Design review of a nanobody against ribosome-binding factor A

The target was ribosome-binding factor A from Oenococcus oeni.

Target sequence: MPKHAKSARLLRVEGTIQREISEILVKEVSDPRLKDVTITGIDMTPDFSIAYVYWTIYSDLASSGEKADAGLQAAKGLIKRQLARKMTTFKIPDLIFKRDTAIEYGDHIEQLIAKLNHESK

Starting nanobody, numbered sequentially along the chain: QVQLVESGGGLVQAGGSLRLSCAASGFIFFIHIMAWFRRAPGKEREFVAAIVLVNGRTYYADSVKGRFTISRDHAKNTVSLQMNSLRPEDTAVYYCAAIRINYSPRDGYSESVYWGQGTRVTVSA

In silico complex, binder last:
Amino acid sequence: MPKHAKSARLLRVEGTIQREISEILVKEVSDPRLKDVTITGIDMTPDFSIAYVYWTIYSDLASSGEKADAGLQAAKGLIKRQLARKMTTFKIPDLIFKRDTAIEYGDHIEQLIAKLNHESK
Amino acid sequence: QVQLVESGGGLVQAGGSLRLSCAASGFIFFIHIMAWFRRAPGKEREFVAAIVLVNGRTYYADSVKGRFTISRDHAKNTVSLQMNSLRPEDTAVYYCAAIRINYSPRDGYSESVYWGQGTRVTVSA
């Protein structure tokens, strides 16, 4: 099998997992700590055994991130079971949740806007 | 992937108003930011406005601040740009952009940008 085809499959699977976990959090998980959680990225190991799940949360409360982290750990089993129902032809990786703070602080957003802006000649 | 369709462009007199819309479809659950950029003939792409979807925070270019308003409709996965007090220098093709923020511990933050085909706005004197 060509290496290029395997790499394309990895990217496709990452996108699918991100979409499915995002839907599961909205539709299947009732934990109030997770209602404002957004999945920002999936980084899978090349052997498909581990998915690092990056997430962020909007909240005016300083403790919301810690509560969301605890909620994700508590919901991991449910999330994996729901993924297995939705991805029946794929062995579900172990999930490792990592908090992503770029959107929460805004600095990256302003740098991103500057990067994409070509107003100078 | 992500498909973006802009609408609402057209010809309007200076001082008038237009409302642009951008409908997103495809793998939209990981899109973090929706934005409007514009390109006038012979000029480079210019940032207009952005909205962070998770918290609703907005950003505007100085040239449009106070005149343009970006907003979102969660139910329809659409973002709108209300453009008031239009000026001839607002004449451009307006592009909707959907931005996915990606993080890895090795490389830090990066982004994927999905562009629409654009909608033309012409503001006559």

All structures and effects described here were computed predictions, not measurements.

The first variant combined N55F and Y103R, and the predicted call was enhanced binding. In CDR2, Asn55 had rested against the target's Tyr58, while the larger Phe55 also covered Thr56, Ile103 and Glu104. In CDR3, Arg103 kept the tyrosine's contact with the target's Tyr54 and added a salt bridge to Asp100. Either the wider packing or the charge pair could have helped. This variant became the template for further changes.

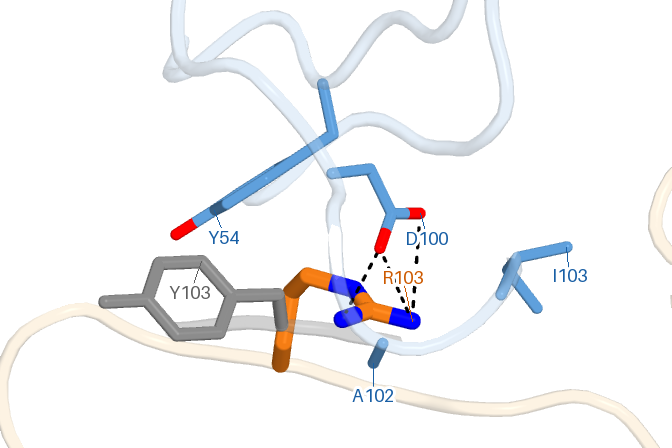
Y103R, with the old side chain in gray, the new one in orange, and the target's Tyr54, Asp100, Ala102 and Ile103 in blue. Each close-up shows one of several predicted models, with close polar atoms joined by dashes; the text goes by what most predictions agree on, which may be fewer bonds.

The model suggested that S112Y hindered recognition of the target. Ser112 in CDR3 had no stable partner, and the tyrosine only grazed the target's Met1. So slight a contact did not explain the loss, and the change was dropped.

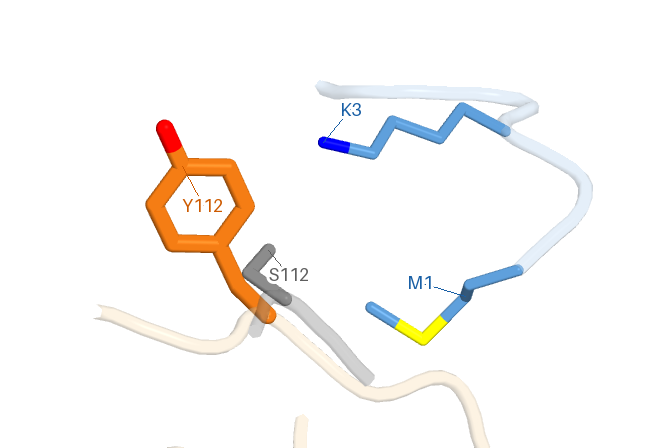
S112Y beside the target's Met1 and Lys3.

With I101T and R103N, both in CDR3, the predicted affinity fell. Ile101 had lightly touched the target's Ile103 and Ile109, and Arg103 had paired with the target's Asp100. The variant could not be placed reliably, so lost hydrophobic contact and lost charge were only possible explanations. The template was kept.

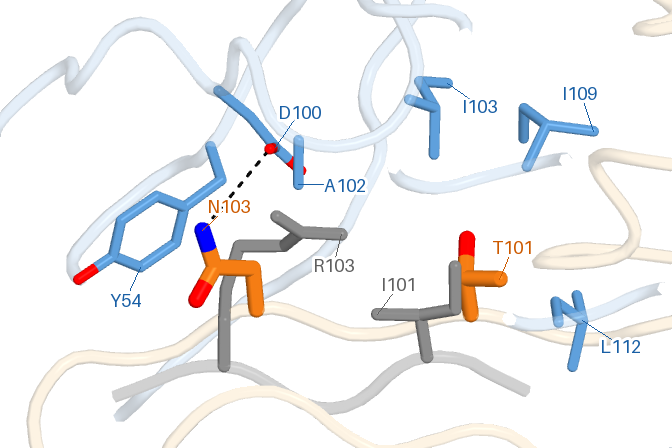
I101T and R103N with the target's Tyr54, Asp100, Ile103 and Ile109.

Computed affinity after R103N and E111W was reduced. The short, neutral Asn103 only brushed the target's Tyr54, Asp100 and Ala102. Trp111 in CDR3 lay against the target's Leu112 and Lys115 as the glutamate had, but could not pair with the lysine's charge. Losing the salt bridges at both positions was a plausible cause, and neither change was retained.

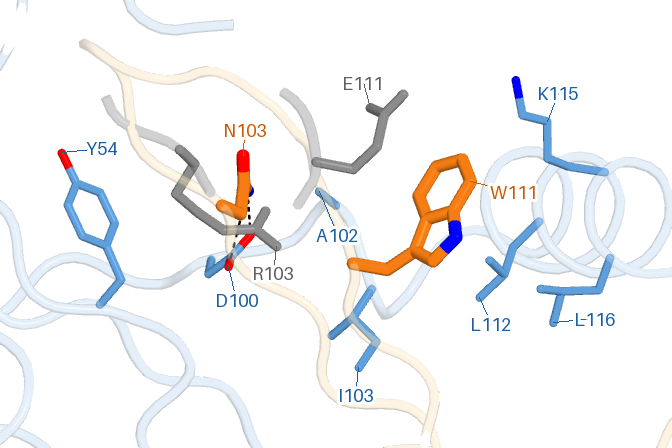
R103N and E111W with the target's Tyr54, Asp100, Leu112 and Lys115.

Following F30V and H32N in CDR1, the modelled complex showed greatly improved binding. Phe30 had sat against Gly15 in a target helix, whereas Val30 made only light contact with Gly15 and Gln18. Asn32 preserved the histidine's hydrogen bond to the target's Thr40 backbone and its contact with Ile103. Elsewhere, the binder's Phe27 reached the target's Gly15, Val54 met the target's Thr56, and Arg100 hydrogen-bonded to the target's Leu11 backbone. Smaller side chains may have let the surrounding loops settle closer, though neither change could be credited alone. Both entered the template.

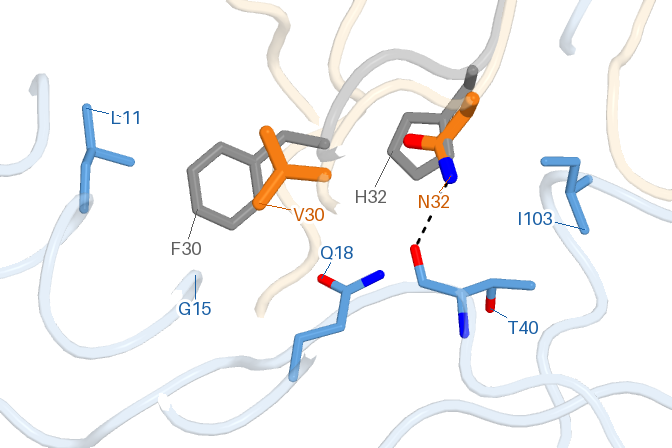
F30V and H32N with the target's Leu11, Gly15, Gln18, Thr40 and Ile103.

The variant with S104R and R106K in CDR3 was predicted to bind about as well as the template. Position 104 traded faint contacts with the target's Asp43 and Tyr54 for a hydrogen bond to its His4 backbone. Position 106 lost a marginal contact with the target's Pro46. Neither change was carried forward.

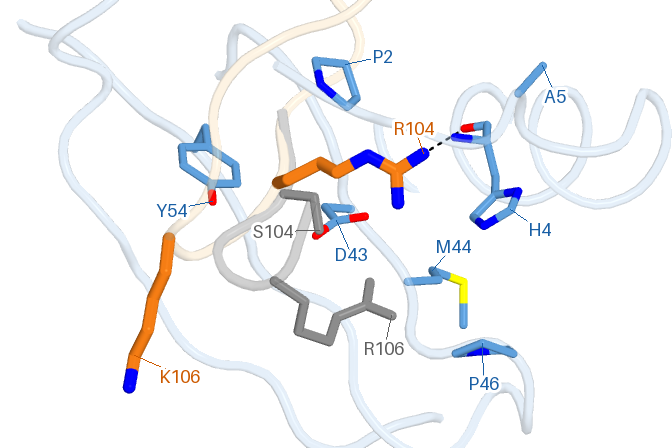
S104R and R106K with the target's His4, Asp43, Pro46 and Tyr54.

For S110T, the predicted call was essentially no effect on binding. Ser110 in CDR3 had made no consistent contact, and threonine, larger by a methyl group, only skimmed the target's His4. The template kept serine.

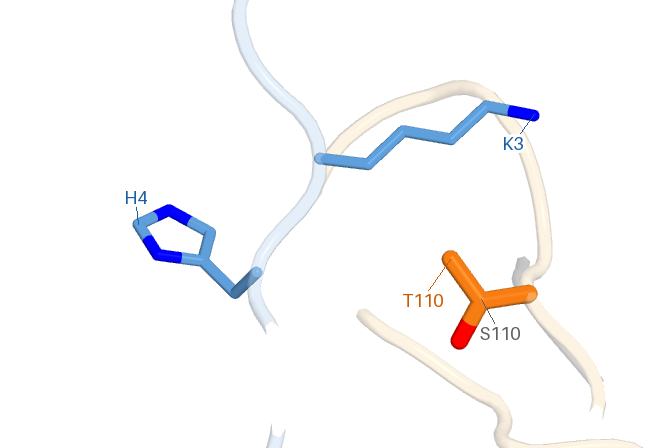
S110T beside the target's Lys3 and His4.

The model suggested that F55S left recognition about the same. Ser55 gave up the ring's packing against the target's Thr56, Tyr58, Ile103 and Glu104, retaining just a light touch on Tyr58. That packing apparently added little, which indirectly pointed to Y103R as the more useful change in the first variant. Phe55 stayed in the template.

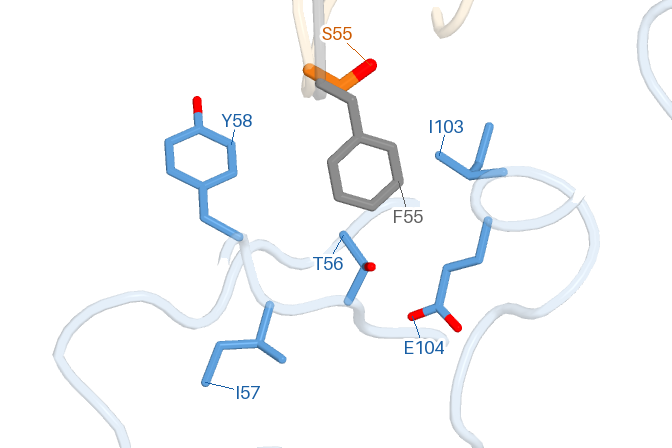
F55S with the target's Thr56, Tyr58, Ile103 and Glu104.

With V30S, the expected affinity fell. Ser30 still brushed the target's Gln18 but no longer Gly15. The binder's Phe27 also lost Gly15, and Arg100 lost its packing and hydrogen bond with the target's Leu11. Despite its own light contacts, the nonpolar valine may have helped position these neighbours, and it was retained.

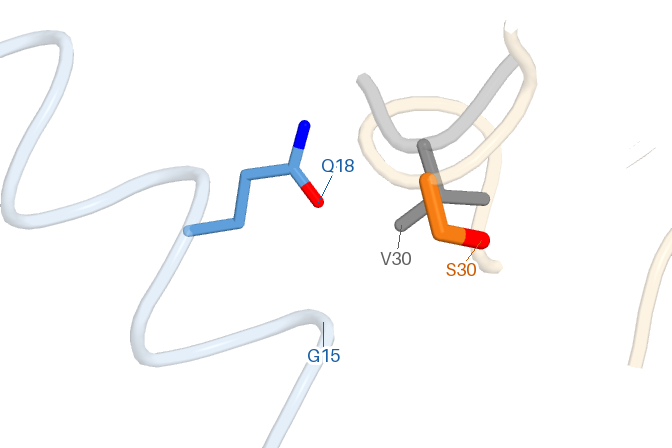
V30S beside the target's Gly15 and Gln18.

Predicted affinity after V30G and R106G was reduced. Gly30 kept only a faint contact with the target's Gln18, and Gly106 no longer reached the target's Pro46. Arg100 lost its hydrogen bond to the target's Leu11 and its salt bridge to Glu14. The resemblance to V30S implicated position 30, although either glycine could have loosened its loop. The template was unchanged.

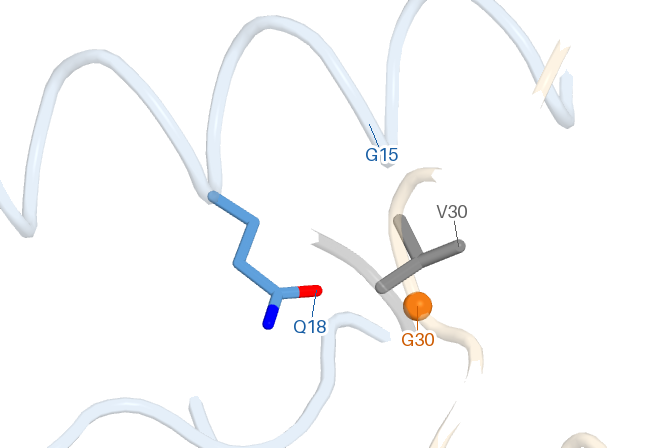
V30G beside the target's Gly15 and Gln18.

Following R100W and S104I in CDR3, the modelled complex showed severely impaired binding. Trp100 still lay against the target's Leu11, but lacked the arginine's hydrogen bond to that backbone and its salt bridge to Glu14. Ile104 kept a light contact with the target's Asp43 and lost that with Tyr54. Since position 104 had tolerated arginine, the loss of Arg100 was the likelier cause, though it was not isolated. Both changes were discarded.

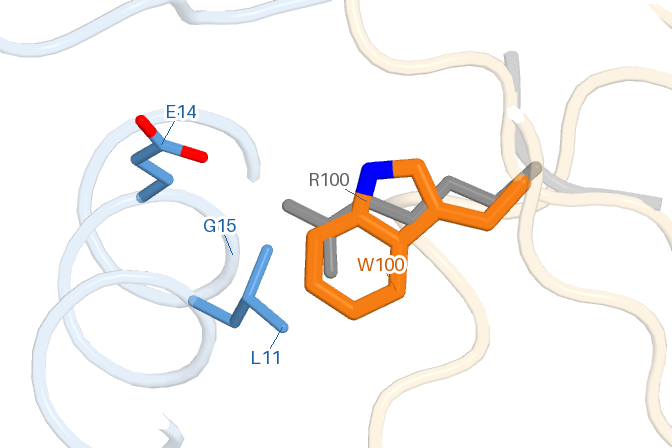
R100W with the target's Leu11, Glu14 and Gly15.

The S112Y variant, made this time on the template carrying Val30 and Asn32, was predicted to bind better. Ser112 had only grazed the target's Leu11, whereas Tyr112 packed against Met1, Pro2 and Leu11 and hydrogen-bonded to the Lys6 backbone. The binder's Asn102 and Asp107 also gained contact with the target's Pro2, as did Arg106 with the target's His4. The same change had been unfavorable earlier, so the CDR1 changes may have brought the tyrosine within reach of the target's N-terminal segment. Tyr112 joined the template.

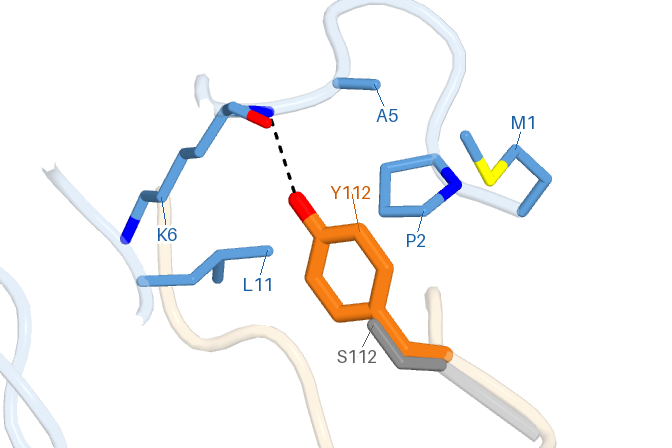
S112Y with the target's Met1, Pro2, Ala5, Lys6 and Leu11.

For N102V and S110M in CDR3, the predicted call was reduced binding. Position 102 moved from the target's Pro2 to its Lys6 and Leu11, while Met110 stayed against Pro2 as serine had. The binder's Asp107 lost its contact with Pro2 and its hydrogen bonds to the target's Lys3 and His4 backbone. This looser hold on the N-terminus may have outweighed the contacts gained elsewhere, and the variant was set aside.

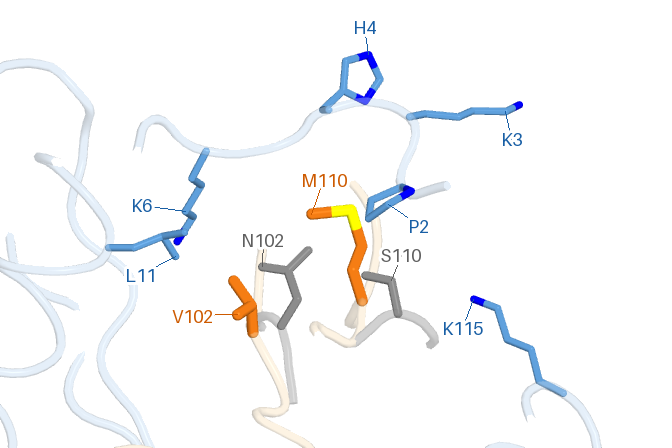
N102V and S110M with the target's Pro2, Lys3, His4, Lys6 and Leu11.

The model suggested that D107G with Y112T hindered recognition. Asp107 had engaged the target from Pro2 to His4, and Tyr112 had spanned its Met1, Pro2, Lys6 and Leu11. Neither smaller replacement held a lasting contact, and the binder's Asn102, Arg106 and Ser110 also lost their N-terminal packing. One or both of the original side chains probably anchored that segment, and the template kept both.

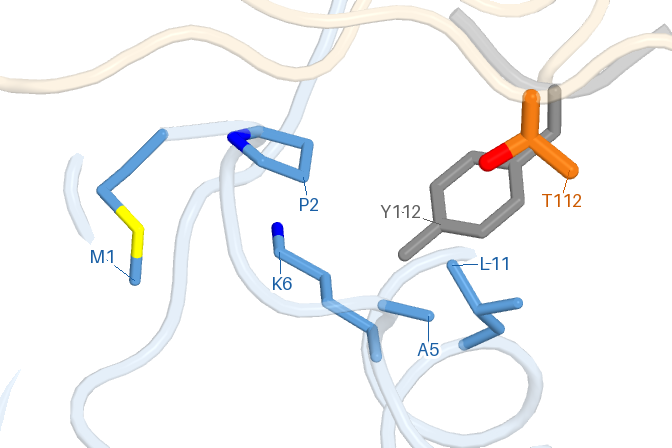
Y112T with the target's Met1, Pro2, Ala5, Lys6 and Leu11.

With I33L and E111A, the predicted affinity rose. Leu33 in CDR1 kept the isoleucine's contact with the target's Ile109 but not with Leu112. Ala111 retained a backbone hydrogen bond with the target's Met1 and packing against Leu116. It gave up contact with the target's Leu112 and the salt bridge to Lys115, but also removed a negative charge close to Glu119. Relief of that repulsion may have helped, as may new packing by the binder's Phe37, Ile101 and Tyr112 against the target's Ser120, Leu112 and Ala5, respectively. The changes were not tested separately, and both were adopted.

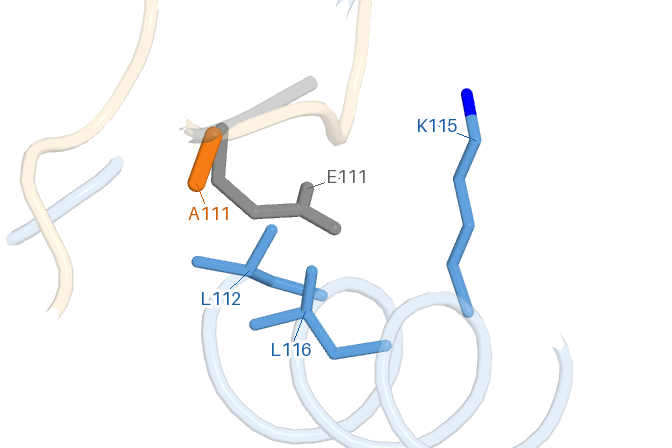
E111A with the target's Leu112, Lys115 and Leu116.

This variant was the best overall, carrying F30V, H32N, I33L, N55F, Y103R, E111A and S112Y. It was predicted to bind far better than the starting nanobody, and its interface was modelled with confidence.

Final sequence: QVQLVESGGGLVQAGGSLRLSCAASGFIFVINLMAWFRRAPGKEREFVAAIVLVFGRTYYADSVKGRFTISRDHAKNTVSLQMNSLRPEDTAVYYCAAIRINRSPRDGYSAYVYWGQGTRVTVSA

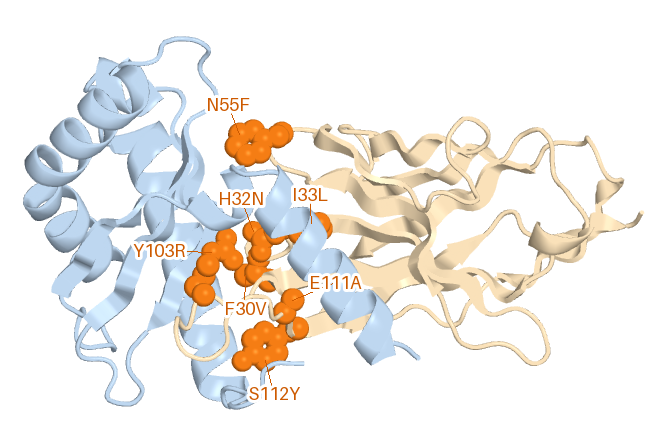
The final complex, with the target in pale blue, the binder in pale orange, and side chains that differ from the start as orange spheres.

Overall, the predictions favored arginines at binder positions 100 and 103, facing the target's Glu14 and Asp100. They favored a compact nonpolar valine at 30 together with Asn32 and, once those were present, an aromatic Tyr112 and a hydrogen-bonding Asp107 to hold the target's N-terminus. Leu33 and a small, neutral Ala111 were favored as a pair. The binder's Phe37, Phe47, Tyr59, Ile99 and Val113 supplied largely hydrophobic packing along the target helix from Ile109 to Ser120, though they were never varied. Binder positions 55, 104, 106 and 110 tolerated some substitution. The predictions disfavored serine at 30, as well as paired changes that put glycine there, removed either key arginine, or loosened the hold of CDR3 on the N-terminus.